# Fitting a minibinder to a Ras-like GTP-binding protein

The surface in question, on a Ras-like GTP-binding protein from Hexamita inflata, ran from an exposed strand edge across neighbouring helices to a stretch of loops. A 76-residue minibinder covered it.

Target sequence: MPIQLQNQLNIIILGDQQPTSYLTKRLQQYSNYACNYDTLEQQQIKVKLNGDKYQLNFKKCNNPLQISSYSNSNVIVLCYSTTDENYQKKLVDNWYSDIYHQMEGIPIVLVGVNQEQQCIDLDAQKQLQKEIYAKYFVPFFQQLDNTHVMMENIVQCTLKKQRFGKYFKLC

Starting binder: MSEKEKAKKKLIELLRGNASAEEKIAYVEKNRDLLEEAGIEIKKTEDGEVKLTLKPKDESKKYKYPEVRISNFEIV

In silico complex, binder last:
């Protein structure tokens, strides 16, 4: 049975308060004011990709013990700050363990918030992406607005598998 | 503001706005030299898809910017 993901997408932003609050604050500027239910903890953003319209419903959870309340999500945004000395261990041991057991099958977009450029370690972050099987990795800098990239990747996570119909081009 | 910086700023505005993918590609191809001078990497796949990224200013940095596919993505 096809899932009706093209109109409404539920996205849960998981992570510690500082990086997740930074991200939701950046999303707030795109919120649809026609909906009076928007808060700092919930954001509704209307987007279009290739002619198809989606409403992205963002929620935030900072407590790994409560993620089961969001098992109906279409996409997980797993968020961390590169200035946190323990971000790798926290993501693997605290967040991903609970995601694996309670939210299996929901695609993950890994979002690294680098509020300062001096703590960039791309290899470690890409290895982290592999360890948690995240479909996309999005580095998020203040001086480069990656918000559109993140949202496009979120929508792409929900699109059906691409057909193998291009294999005839390989000859 | 230099011409290369103006071209980069315009590109970012186009990517954020509601311009069609065709309009974005036309702008990128018309302004390729300025954009590359401004630090934009421009890649075209065999399927004709155009992808953009930012060159790192310092190759010793262990960081790459994500690729932006030129598509019809827009905030409504």
């Amino acid at each position: 049975m096809p899932i009706q993901l093209q109109n409404q997408l539920n996205i849960i932003i998981l992570g510690d308060q500082q990086p997740t609050s930074y991200l939701t604050k950046r999303l707030q500027q795109y919120s649809n004011y026609a909906c009076n239910y928007d808060t700092l903890e919930q954001q509704q953003i209307k987007v279009k990709l290739n002619g198809d319209k989606y409403q992205l419903n963002f929620k935030k959870c900072n407590n790994p013990l409560q993620i089961s309340s969001y098992s109906n999500s279409n996409v997980i945004v797993l968020c961390y700050s590169t200035t946190d000395e323990n971000y790798q261990k926290k993501l693997v041991d605290n967040w991903y363990s609970d995601i694996y057991h309670q939210m299996e099958g929901i695609p993950i977009v890994l979002v690294g918030v680098n509020q300062e450029q001096q703590c960039i370690d791309l290899d470690a972050q890409k290895q982290l992406q592999k360890e948690i099987y995240a479909k996309y990795f999005v580095p998020f800098f203040q001086q480069l607005d990656n918000t559109h990239v993140m949202m496009e990747n979120i929508v792409q996570c929900t699109l059906k598998k691409q057909r193998f119909g291009k294999y005839f081009k390989l000859c | 503001m230099s011409e290369k910086e103006k071209a980069k700023k315009k590109l970012i505005e186009l990517l954020r706005g509601n311009a069609s993918a065709e309009e974005k590609i036309a702008y990128v191809e018309k302004n390729r030299d300025l954009l590359e001078e401004a630090g934009i990497e421009i890649k075209k796949t065999e399927d004709g898809e155009v992808k953009l990224t930012l060159k790192p200013k310092d190759e010793s940095k262990k960081y790459k910017y994500p690729e932006v596919r030129i598509s019809n993505f827009e905030i409504v």

All structures and binding outcomes here were computed rather than measured. Each step made one or two replacements in the parent, the best design up to that point.

## F73→K and V76→Q

Binder F73, on the fourth strand, sat among target V47, L49, H148, M151 and E152, while the terminal V76 paired its backbone with target K46. The variant's predicted grip loosened drastically, and no reliable pose emerged. Burying a lysine among hydrophobic side chains was the likely problem, although V76→Q may have contributed.

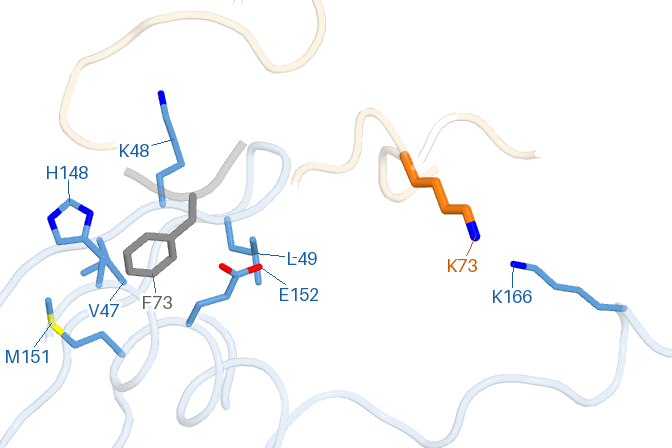
F73→K laid onto the parent's pose, with the old side chain gray, the new one orange and target residues, including V47, L49 and M151, blue. Each close-up shows one of several predicted models, with close polar atoms joined by dashes; a bond that most other predictions lack is treated as absent in the text.

## K24→R

K24, on the binder's second helix, had no lasting target contact. The modelled interface after K24→R was plausibly more stable, and this became the parent. The arginine lay against target H148 and hydrogen-bonded to it, probably helped by its longer reach and flat guanidinium group.

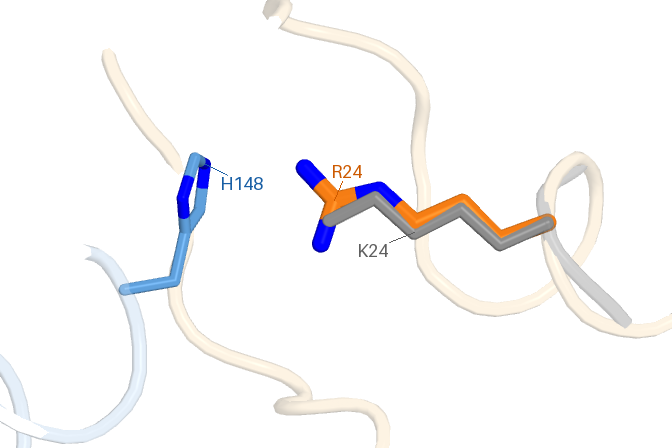
K24→R beside target H148, with the old binder laid onto the new pose.

## I40→L and E74→S

Binder I40, on the first strand, did not engage the target; E74, on the fourth, held target K48 through a backbone hydrogen bond and a salt bridge. This variant was predicted to bind worse. L40 stayed unengaged, S74 kept only the backbone bond, and the pose shifted. Losing the negative charge beside the lysine may have been responsible, but neither replacement was tested alone.

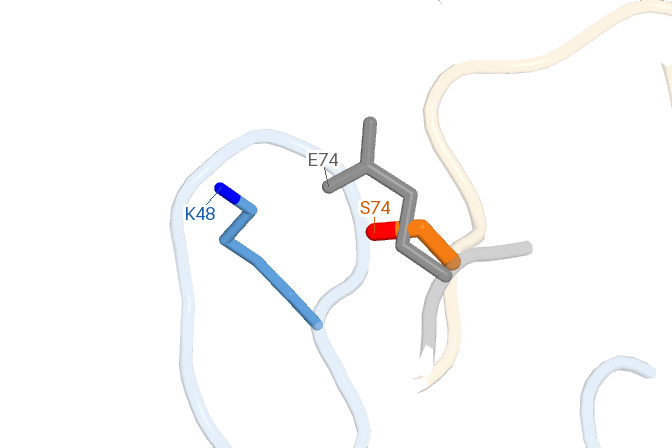
E74→S beside target K48.

## V68→Y

V68, on the binder's third strand, rested on target L144 and N146. With tyrosine there, the computed grip loosened greatly. The ring met target V149 instead and the binder shifted, suggesting that the original site could not accommodate it.

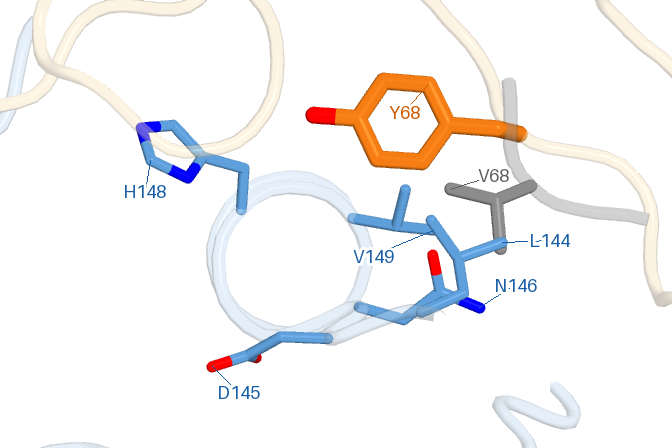
V68→Y with target L144, N146 and V149.

## Y65→N and V76→E

In a binder loop, Y65 touched target Q118, C119 and F141, while V76 lay along target K46, V47 and K48. The modelled interface was plausibly less stable afterwards. N65 kept its neighbours and added a hydrogen bond; E76 gained a salt bridge to target K53 but left V47 and K48. The new polar contacts perhaps failed to repay the lost packing.

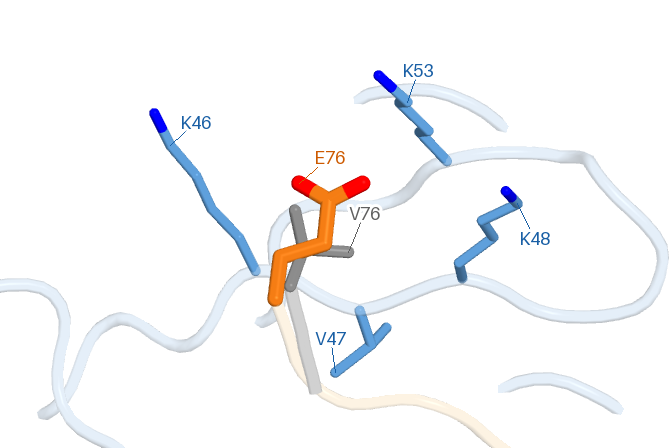
V76→E with target K46, V47, K48 and K53.

## R16→K and F73→W

R16, on the binder's first helix, formed a salt bridge with target D145 and hydrogen bonds with Y30 and Q142. Binder F73 occupied the hydrophobic patch around target L49. Predicted binding was far worse, with no dependable pose. The indole may have been too large, though losing the arginine could also have mattered.

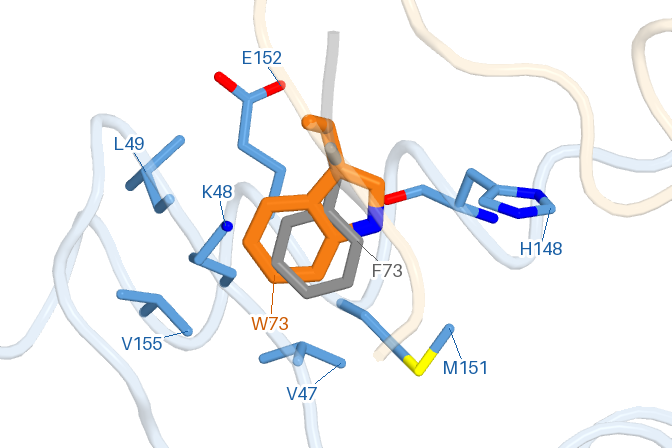
F73→W with target V47, L49, M151 and V155.

## F73→Y

Here binder F73, nestled against target V47, L49, M151, E152 and V155, changed alone. The predicted grip loosened severely, and the binder could not be placed with confidence. One added hydroxyl was enough, presumably because this site offered it neither room nor a suitable polar partner.

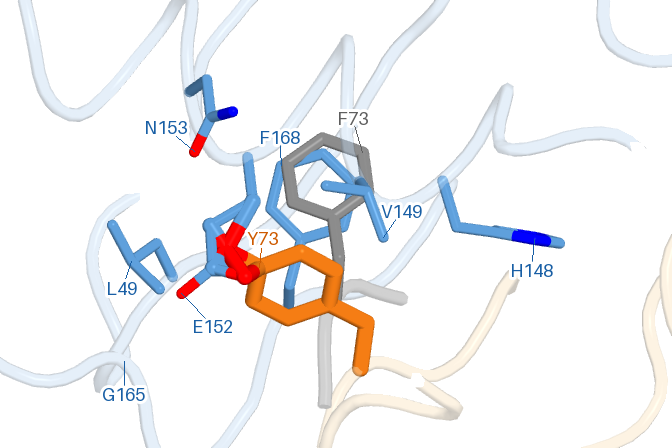
F73→Y with target L49, H148 and E152.

## K8→Q

K8, on the binder's first helix, hydrogen-bonded to target Q143. After K8→Q, the computed interface looked much less stable. Glutamine found no lasting partner, perhaps being too short, although one lost surface bond hardly explained so large an effect.

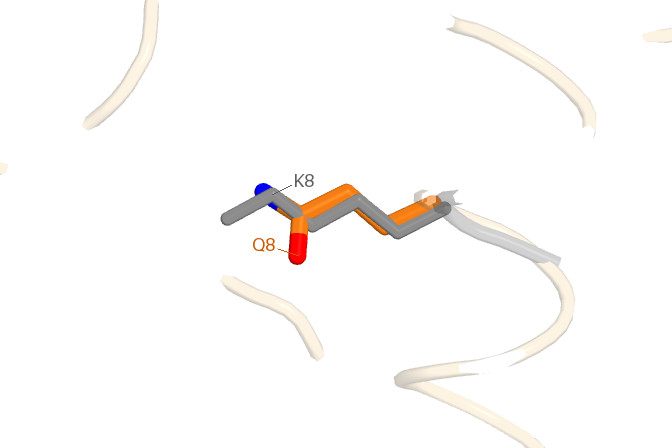
K8→Q, with the old binder laid onto the new pose and no target residue near enough to draw.

## E49→D and V68→T

Binder E49, on the second strand, had no steady partner, and V68 still rested on target L144 and N146. The variant was predicted to bind better, and both replacements were carried forward. Threonine, similar in shape to valine, kept the contact with L144 and hydrogen-bonded to N146, as did the backbone of binder E67. It seemed the likelier contributor, since D49 only approached the like-charged target E152, but the two were not separated.

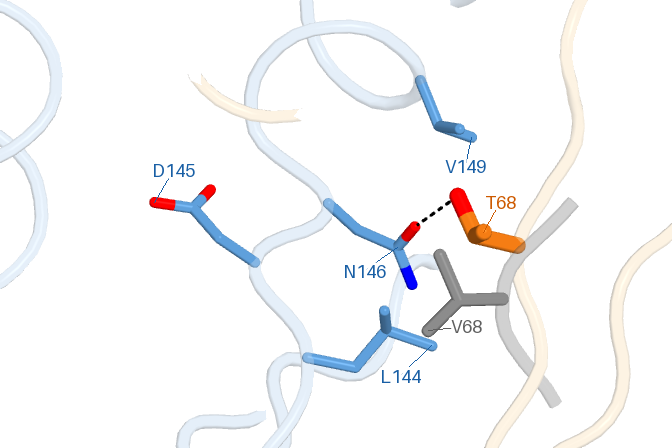
V68→T with target L144, D145, N146 and V149.

## K64→R and Y65→L

Binder loop residue K64 touched target L122 and formed a salt bridge with D123; Y65 had no persistent contact in this parent. The variant's modelled grip loosened. R64 kept the packing but lost the bridge, and L65 only grazed target F141, which was probably poor compensation.

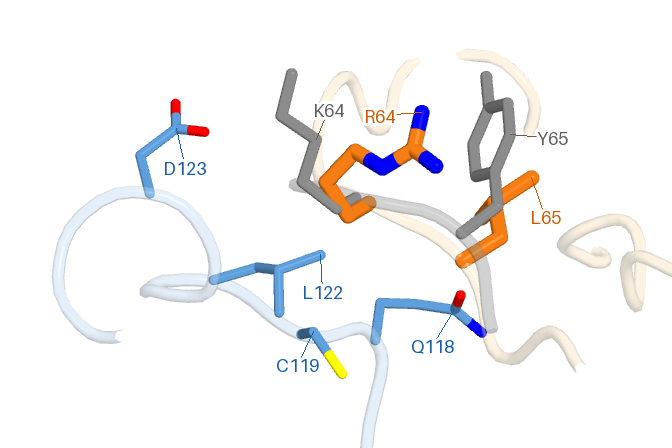
K64→R and Y65→L with target Q118, C119, L122 and D123.

## S60→Q

S60 lay in a binder loop without engaging the target. The predicted interface after S60→Q was plausibly less stable. Glutamine found no partner either, so the contacts left this result unexplained.

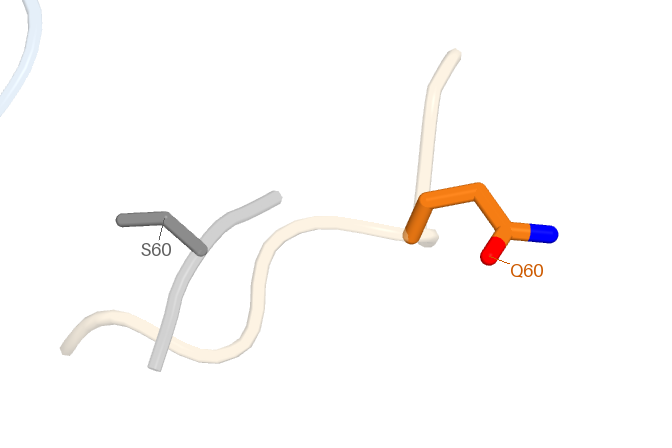
S60→Q, with the old binder laid onto the new pose and no target residue within drawing distance.

## G17→N and T68→L

The backbone of binder loop residue G17 hydrogen-bonded to target H148, while T68 engaged target L144 and N146. This variant was expected to bind far worse and yielded no trustworthy pose. Leucine added bulk and removed the hydroxyl, and asparagine may have strained a turn suited to glycine; either could have been responsible.

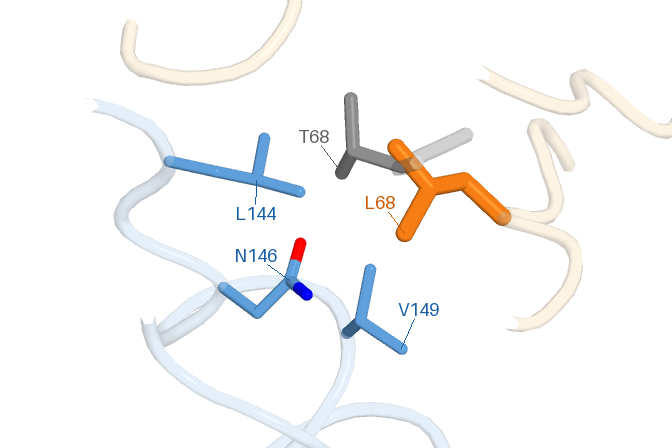
T68→L with target L144, N146 and V149.

## E67→Q and N72→P

E67, on the binder's third strand, bonded through its backbone to target N146. N72, in the loop before the fourth strand, hydrogen-bonded to target N50. The computed grip loosened sharply. Q67 preserved its bond, whereas P72 merely brushed target K48 and N50. Proline, rigid and lacking an amide hydrogen, was therefore the stronger suspect.

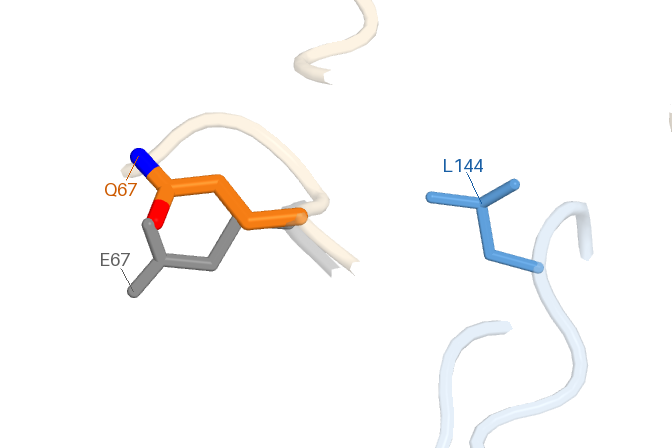
E67→Q near target L144.

## K51→I and E74→D

Binder K51, on the second strand, had no regular target contact, and E74 by now held target K48 only through the backbone. The modelled interface was plausibly more stable, and this became the parent. I51 remained unengaged and D74 kept the same bond, so neither directly explained the gain. Nearby, binder N72 added a backbone bond to target N50, possibly extending the strand pairing.

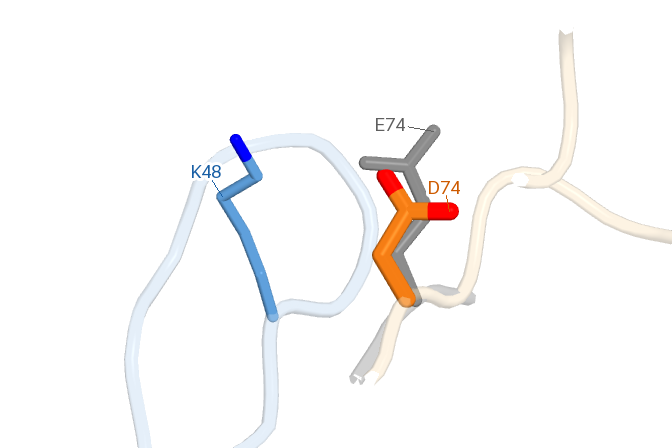
E74→D beside target K48.

## N18→V and I75→Y

Binder loop residue N18 skimmed target Y30, while I75, on the fourth strand, leaned on target Y30, H148 and M151. The variant was predicted to bind about as well, and the parent was retained. V18 settled against Y30, and Y75 reached target I45 and V47 while leaving H148. This site apparently had room for a ring, unless the two replacements offset each other.

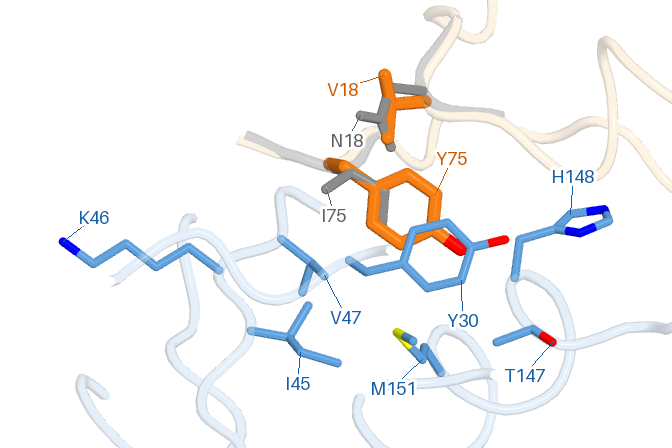
I75→Y and N18→V with target Y30, I45, V47 and M151.

## N72→K

Binder N72 engaged target N50 through backbone pairing, a further hydrogen bond and packing. The predicted grip neither tightened nor loosened appreciably, so the parent stayed. Lysine kept only the backbone bond, suggesting that this was the contact that mattered.

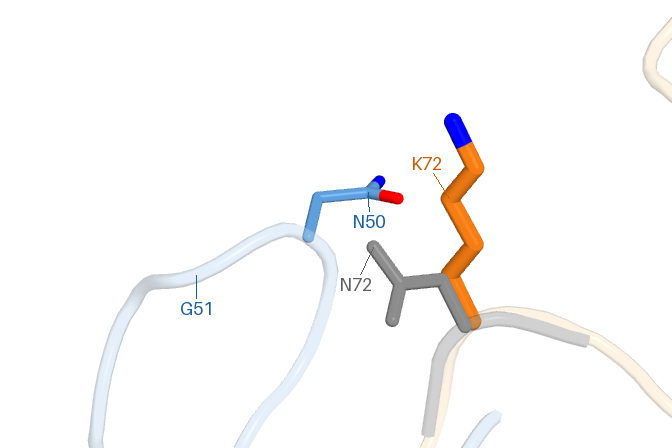
N72→K with target N50 and G51.

## T68→V and N72→G

Binder T68 hydrogen-bonded to target N146, and N72 to target N50. After these replacements, the computed interface appeared far less stable. V68 still touched target L144 but lost the hydrogen bond, and G72 kept only its backbone pairing. Because lysine had shed the same contacts at 72 harmlessly, the missing hydroxyl was a plausible cause, though glycine's flexibility could also have hurt.

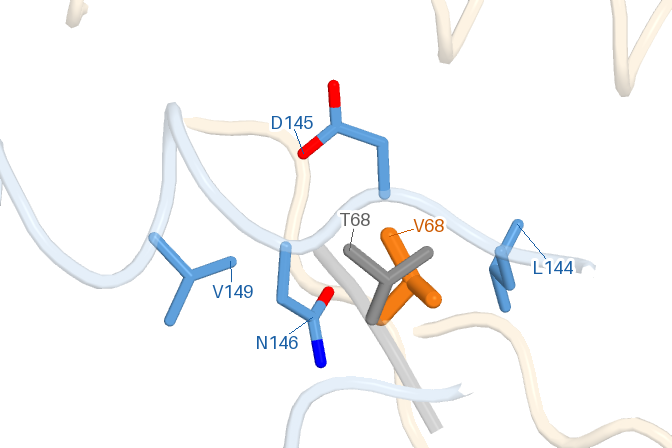
T68→V with target L144, D145, N146 and V149.

## The design carrying K24→R, E49→D, K51→I, V68→T and E74→D

The best design overall combined these five replacements. Its interface was modelled with confidence, and it was predicted to bind far better than the starting binder.

Final binder: MSEKEKAKKKLIELLRGNASAEERIAYVEKNRDLLEEAGIEIKKTEDGDVILTLKPKDESKKYKYPETRISNFDIV

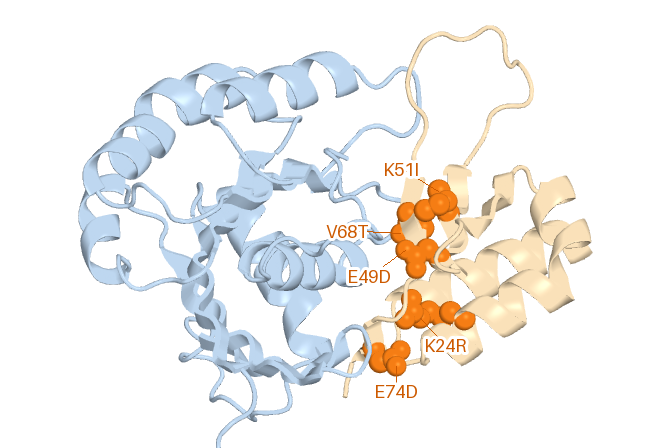
The whole final complex, with the target pale blue, the binder pale orange and the side chains that differ from the start as orange spheres.

## What this target asked of a binder

The predictions favored backbone pairing of binder positions 72, 74 and 76 with target N50, K48 and K46, anchored by phenylalanine at 73 in the hydrophobic patch. Around that anchor, the better designs had an acidic residue at 74, a sizeable hydrophobic one at 75 and valine at 76.

Toward the target's loops, they favored a small side chain at binder 68, apparently best a threonine able to meet both target L144 and N146. Binder R16 and R69 supplied salt bridges to target D145 and E152, although neither was tested alone. On the binder's helices, arginine was preferred to lysine at 24, and lysine to glutamine at 8.

The clearest things to avoid in the models were tyrosine at binder 73 or 68. Paired replacements also cautioned, less directly, against lysine or tryptophan at 73, leucine at 68, and proline or glycine at 72.